Nanobody variants against Mini-ribonuclease 3

The target was Mini-ribonuclease 3 from Bacillota: MMDYRQINPLLLAYVGDAVFDLYVRAKLVKTMQLPVQELHKKATHYVRAAGQDAALQRLQSQLTETEAEIVRRGRNTKSRVPKNTGPAAYRRATGFEALLGWLYLTGQKARLEELLAQLAIGEEDEK

The starting nanobody, numbered sequentially along its chain, was: QVQLVESGGALVQPGGSLRLSCAASGFTSSIYTMRWYRQAPGKEREWVAGIGDVFDFISYEDSVKGRFTISRDDARNTVYLQMNSLKPEDTAVYYCAKVSSSFNLPPYDYWGQGTQVTVSS

The predicted pose of the binder on its target:
């Protein structure tokens, strides 16, 4: 298994960003019968930094020690924070993406999808 | 009301096959992550197989790989466990479980009542 300490957390987050985006889009299409324009608006809500920060907070108590350490490394990685984005929220989102990237790249796909499923994307507003 | 109901358990001879079903009702989506567990008398419950909700990533416990196949029929809101080449060691009550999807409650699995599988000559 790839050692997460030997991979730049920003590269892990690079992969995780794509994984999460794909999951969110696919989940919304499977769950909601809406025009693509409306699905895009909903997807953006989840995939932006604030949405990813909320996702991490939801999952935090269920992470293994290794998973939590990967999140911490991604959160603590030096990078430029976009204007008008909270620095803490952005860094937590980077930690979340790094975790997803690591699980994907190391073949822990079942664990990856188990965590993502707990976010209940597209299921929170069932009324 | 959320419910999971297992069926298909039976008495079979070693080398035989069974297909277990897990019918889900009361959920807003049939694409939730589903898992099979089993519990033999006097033993702790153990994970057997799982299937994901979007990517359909599948995983198996080592002792059942190549013999058991998990699958899902979204139209029927049902998950299956096809069990081939059954051994006496597979004797157990089999349960299906679904990962929690409620934001108002702590994450937890929903469980069915179980179905008995007995492999004996």
């Amino acid at each position: 298994m790839m050692d997460y300490r030997q991979i730049n957390p920003l590269l892990l987050a690079y992969v995780g960003d794509a994984v999460f985006d794909l999951y969110v889009r696919a989940k919304l299409v499977k769950t909601m019968q809406l025009p693509v324009q409306e699905l895009h608006k909903k997807a953006t809500h989840y995939v932006r930094a604030a949405g990813q920060d909320a996702a991490l907070q939801r999952l935090q108590s269920q992470l293994t020690e290794t998973e939590a350490e990967i999140v911490r490394r991604g959160r603590n990685t030096k990078s430029r924070v976009p204007k008008n984005t909270g620095p803490a929220a952005y860094r937590r989102a980077t930690g979340f993406e790094a975790l997803l990237g690591w699980l994907y790249l190391t073949g822990q796909k079942a664990r990856l999808e188990e965590l993502l499923a707990q976010l209940a994307i597209g299921e929170e507003d069932e009324k | 009301q959320v419910q999971l109901v297992e069926s298909g358990g039976a008495l079979v001879q070693p080398g035989g096959s069974l297909r277990l079903s897990c019918a889900a009702s009361g959920f807003t989506s049939s694409i939730y992550t589903m898992r099979w567990y089993r519990q033999a008398p006097g033993k702790e419950r153990e994970w057997v197989a799982g299937i994901g909700d979007v990517f359909d990533f599948i995983s198996y416990e080592d002792s059942v790989k190549g013999r058991f196949t998990i699958s899902r029929d979204d139209a029927r809101n049902t998950v299956y466990l096809q069990m081939n080449s059954l051994k006496p060691e597979d004797t157990a009550v089999y349960y299906c479980a679904k990962v929690s999807s409620s934001f108002n409650l702590p994450p937890y699995d929903y469980w069915g009542q179980g179905t008995q599988v007995t492999v004996s000559s």

All structures and outcomes here were computed rather than measured, so every effect on binding is a prediction.

1. With F55L+F103M engineered into the binder, the target was predicted to find it a looser partner. In the starting design, CDR2's Phe55 had rested against target Leu22, Tyr23 and Glu113, and CDR3's Phe103 against target Arg58, Leu119, Ala120 and Glu124. The variant could not be placed reliably, and with both rings removed together, neither could be blamed alone.

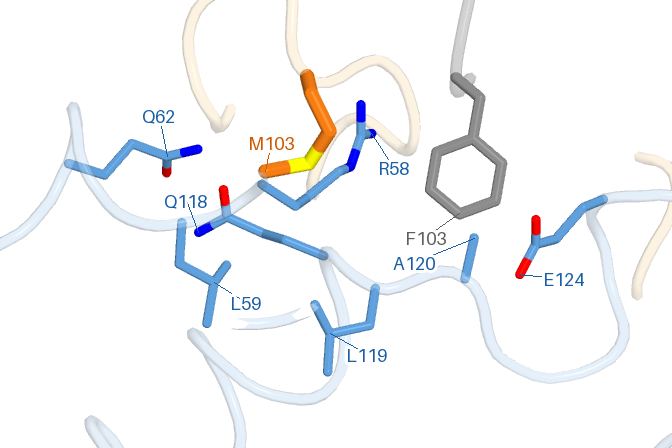
F103M overlaid on the earlier pose near target Arg58, Leu119, Ala120 and Glu124, with the old side chain gray, the new one orange and target residues blue. Dashes in these pictures mark polar contacts in a single prediction; a bond that most other predictions lack is treated as absent in the text.

2. S59M was worth a look because it impaired modelled binding relative to the start, still the current lead. Ser59 in CDR2 had only grazed target Ala110. The longer methionine may have lacked room, but no dependable pose emerged to show it.

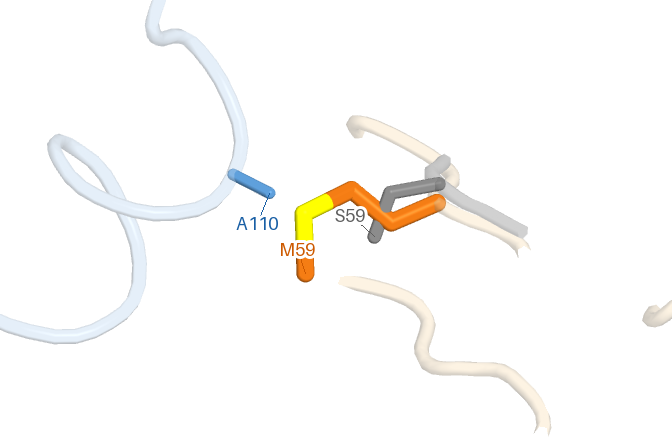
S59M beside target Ala110.

3. What D53T+F103P did, basically, was reduce predicted binding. Asp53 in CDR2 had made a hydrogen bond to target Tyr23 and a salt bridge to target Lys27. Neutral threonine could not keep that bridge, a plausible cost, although the variant's position was uncertain and the proline arrived at the same time.

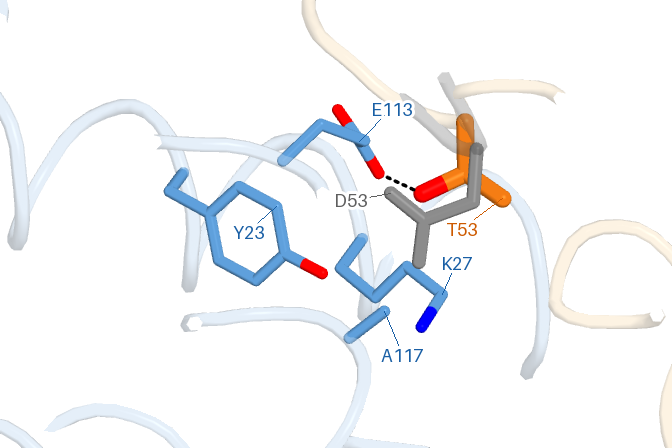
D53T among target Tyr23, Lys27, Glu113 and Ala117.

4. As for F103R, the binder was predicted to hold the target about as well as the current lead, which stayed in place. The ring's packing disappeared, the arginine sat near the like charge of target Arg58, and binder Ile31 lost contact with target Lys27. That all this cost so little suggested position 103 did not need an aromatic ring.

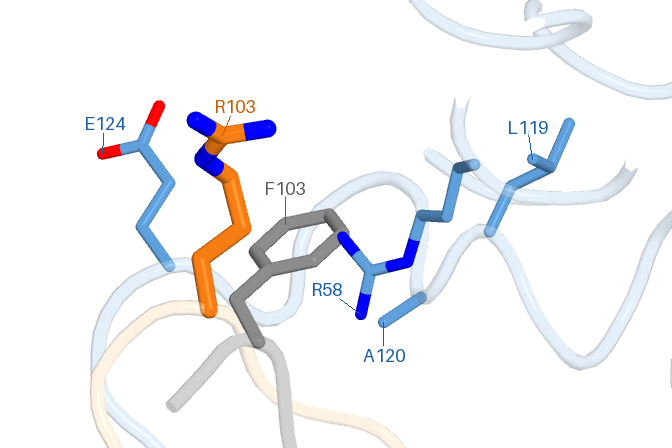
F103R near target Arg58, Leu119, Ala120 and Glu124.

5. Grafting F55H onto the current lead loosened its computed grip on the target. Histidine kept a ring but offered a smaller, more polar one to target Leu22 and Tyr23. Its contacts could not be established, but this single change suggested that the patch preferred phenylalanine's hydrophobic face.

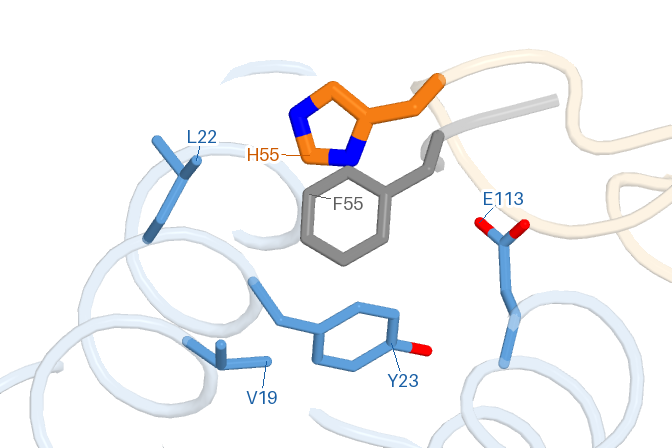
F55H overlaid on the earlier pose, with target Val19, Leu22, Tyr23 and Glu113.

6. Carrying S29T+S59Y, the nanobody was predicted to be a weaker binder than the current lead. Binder Ser29, in CDR1, had merely brushed target Thr31, as binder Ser59 had target Ala110. Those faint contacts did not explain the loss, and the variant had no trustworthy pose. Like methionine earlier, tyrosine added bulk at position 59.

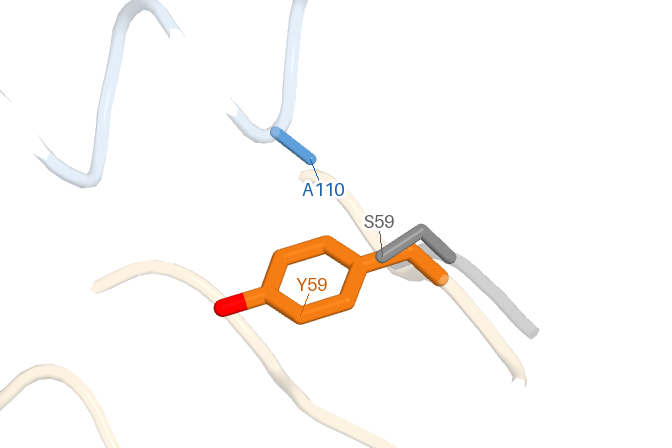
S59Y beside target Ala110.

7. With I31Y+D53T built in, the target was expected to find the binder a looser partner. Ile31 in CDR1 had lain against target Lys27 and Lys30, whose long side chains offer hydrocarbon surface. The bulkier tyrosine may have fitted poorly, but losing binder Asp53's salt bridge could equally have been responsible. The new contacts remained unresolved.

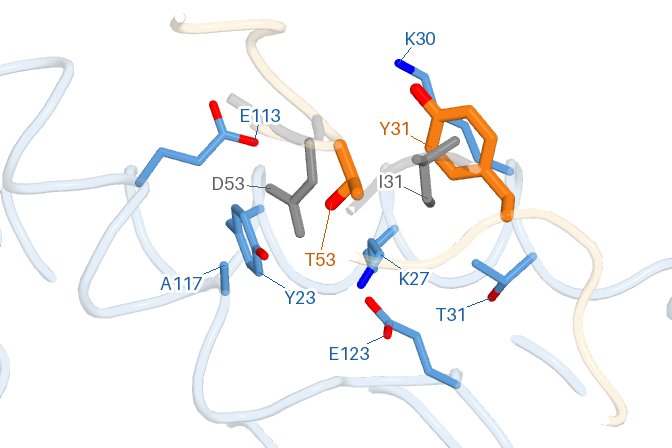
I31Y+D53T with target Tyr23, Lys27, Lys30, Thr31 and Glu113.

8. F55D+S101N deserved a look because it severely impaired predicted binding. Ser101 in CDR3 had only skimmed target Arg58, Ala120 and Glu123, whereas binder Phe55 had been seated against target Leu22 and Tyr23. Putting a carboxylate at that hydrophobic patch, near the negative target Glu113, seemed the likelier cause, though no reliable pose supported the inference.

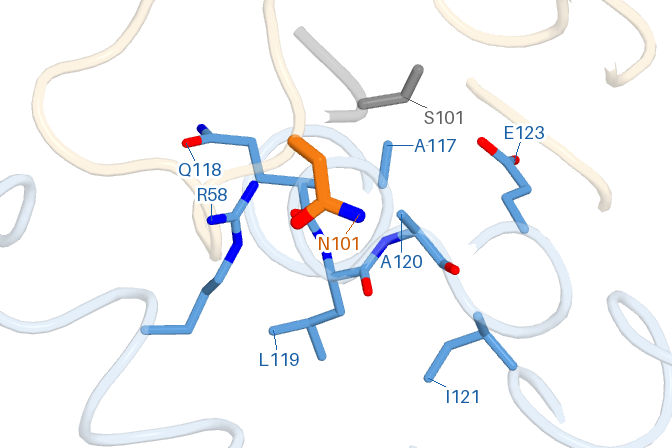
S101N overlaid on the earlier pose, near target Arg58, Ala120 and Glu123.

9. What D56G+F103P did was boost predicted binding, and this variant became the current lead. Gly56 in CDR2 kept the backbone hydrogen bond to target Glu113 while shedding a negative charge, which may have eased repulsion or helped the loop turn. Binder Pro103 retained only the packing against target Arg58. Elsewhere, binder Tyr32 and Arg35 stopped packing against target Glu123 and Glu114, respectively, and binder Arg72 no longer sat near the like charge of target Lys30. Neither change could be credited alone.

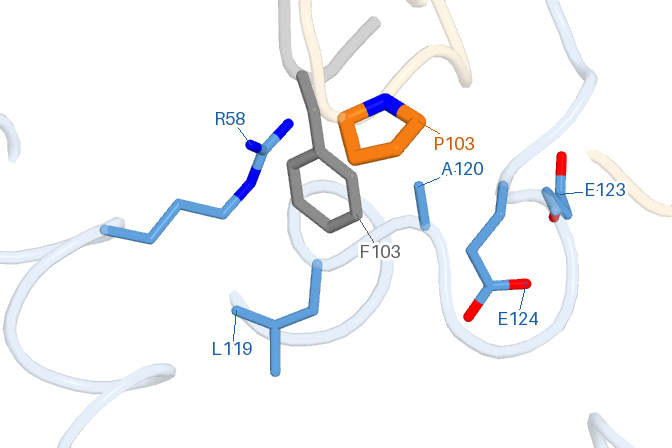
F103P near target Arg58, Leu119, Ala120, Glu123 and Glu124.

10. As for I58T+S101V, the modelled binder held the target more tightly, and both changes were carried forward. CDR2 position 58 stayed in glancing contact with target Ala110. Binder position 101 exchanged the hydrogen bond it had by then formed with target Glu123 for packing against target Ala120, while binder Thr28 lost its hydrogen bond to target Glu126. Nonpolar contact may have outweighed those bonds, but the valine was not tested alone.

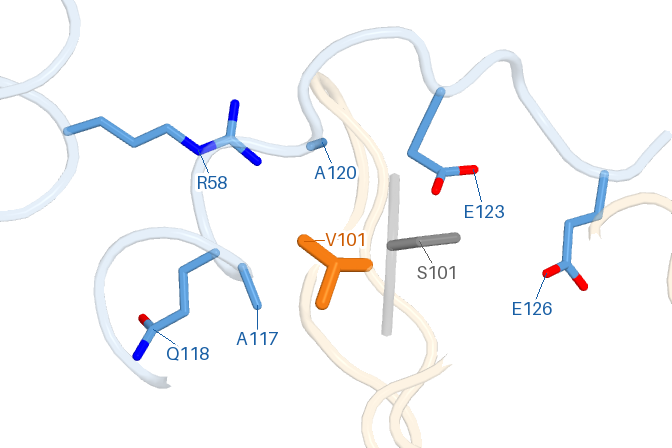
S101V with target Arg58, Gln118, Ala120, Glu123 and Glu126.

11. Grafting Y110L onto the current lead left its predicted grip essentially unchanged, and the change was not kept. Tyr110 in CDR3 had scarcely reached target Glu126, and leucine made no lasting contact, consistent with a position at the margin of the interface.

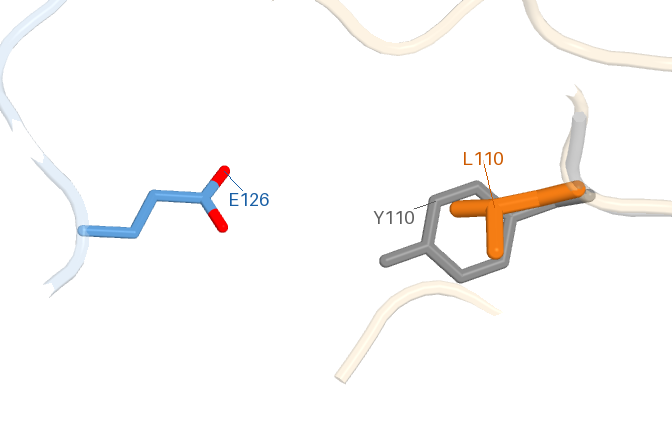
Y110L beside target Glu126.

12. Carrying D53T alone, the nanobody was predicted to be a far weaker binder than the current lead. Binder Asp53 had nestled against target Tyr23 and Ala117, hydrogen bonding to that tyrosine and pairing with target Lys27. The threonine variant found no convincing pose. The carboxylate's interactions apparently far outweighed any repulsion from nearby target Glu113.

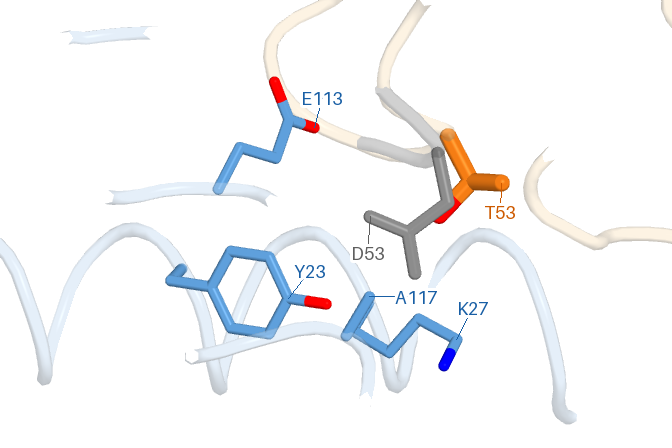
D53T with target Tyr23, Lys27, Glu113 and Ala117.

13. With V54F+P103Q engineered in, the target was predicted to find the binder a much looser partner. Val54 in CDR2 had fitted against target Tyr23, Ala26 and Lys27, while binder Pro103 had touched target Ala120 and made a backbone hydrogen bond with target Arg58. Phenylalanine may have crowded the helix, or glutamine may have relaxed CDR3; the uncertain placement left both possibilities open.

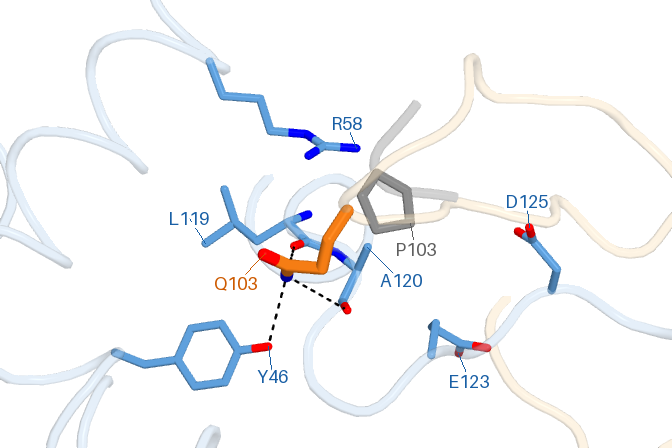
P103Q near target Arg58, Ala120, Glu123 and Asp125.

14. D53L+Y110I merited a look because it greatly impaired computed binding. Binder Leu53 made only a backbone hydrogen bond with target Lys30, giving up the links to target Tyr23, Lys27 and Ala117. Binder Ile110 had no stable contact. Since leucine had been tolerated at position 110, the missing aspartate was the likelier cause.

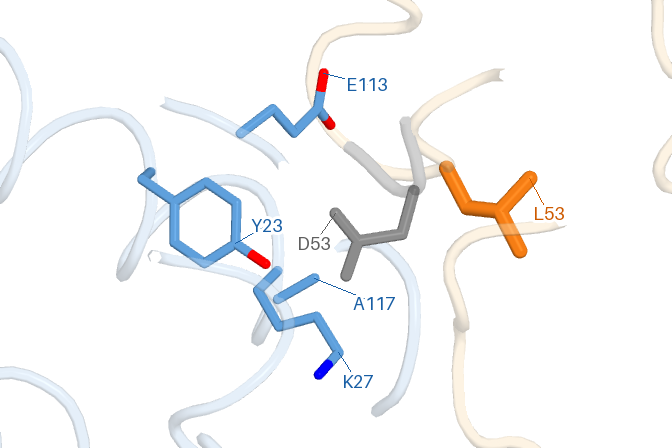
D53L among target Tyr23, Lys27, Glu113 and Ala117.

15. What D53A+V101T did, basically, was reduce predicted binding sharply. Binder Ala53 offered just a backbone hydrogen bond to target Glu113. Binder Thr101 kept the contact with target Ala120 and added hydrogen bonds to target Arg58 and Glu123, but binder Ser102 and Pro103 lost their backbone bonds to that arginine, and the proline left target Ala120. The result again fitted a need for aspartate at position 53, although the CDR3 rearrangement may have contributed.

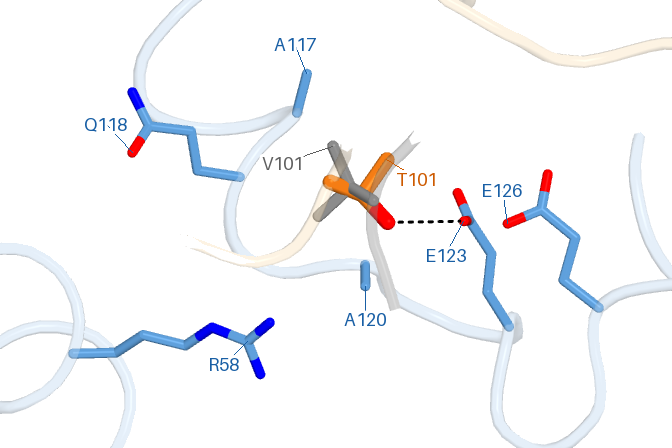
V101T near target Arg58, Ala120 and Glu123.

16. As for V99L, the binder was predicted to hold the target more tightly, and this variant became the current lead. Val99 in CDR3 had made no consistent contact in the preceding lead, whereas leucine reached target Ala117. Binder Val101 also gained packing against target Glu123, and binder Pro107 against target Gln118. The longer side chain probably closed a gap and helped seat the loop.

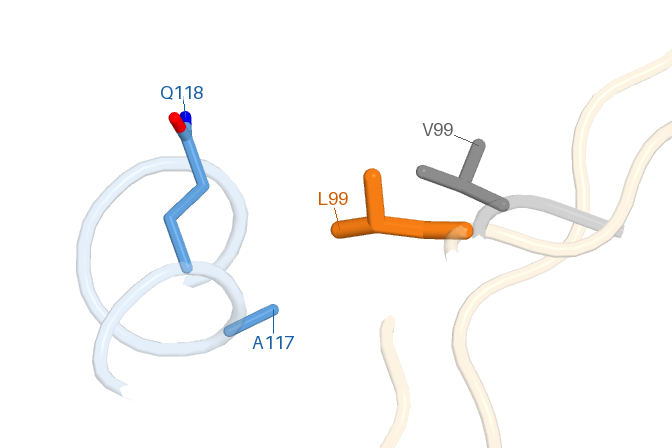
V99L beside target Ala117 and Gln118.

The best design overall carried D56G+I58T+V99L+S101V+F103P. It had a confidently modelled interface and ranked far above the start in predicted binding.

Its sequence was: QVQLVESGGALVQPGGSLRLSCAASGFTSSIYTMRWYRQAPGKEREWVAGIGDVFGFTSYEDSVKGRFTISRDDARNTVYLQMNSLKPEDTAVYYCAKLSVSPNLPPYDYWGQGTQVTVSS

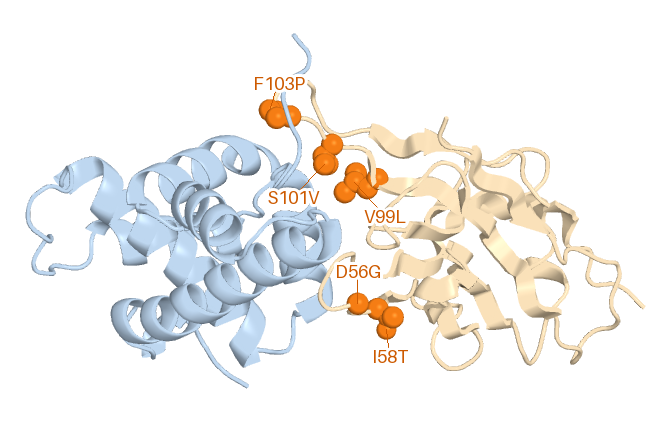
The whole final complex, with the target pale blue, the binder pale orange and the side chains that differ from the start as orange spheres.

Against this target, the predictions favored an interface anchored by CDR2. Binder Asp53 supplied a carboxylate for target Tyr23 and Lys27, binder Val54 a compact hydrophobic group beside target Ala26, and binder Phe55 a nonpolar ring for target Leu22 and Tyr23. Binder residues 53 to 57, including the uncharged Gly56, made backbone hydrogen bonds with target Glu113. On the flanks, binder Ile31 lay against target Lys27, Lys30 and Thr31, and binder Phe57 against target Lys109, Ala110 and Glu113.

In CDR3, the predictions favored modest nonpolar side chains along target Ala117 to Asp125: leucine at binder position 99, supported by a single change, and valine at 101 and proline at 103, each supported only as part of a pair. They argued against replacing binder Asp53 or Phe55 and against added bulk at binder position 59 or, less certainly, 54.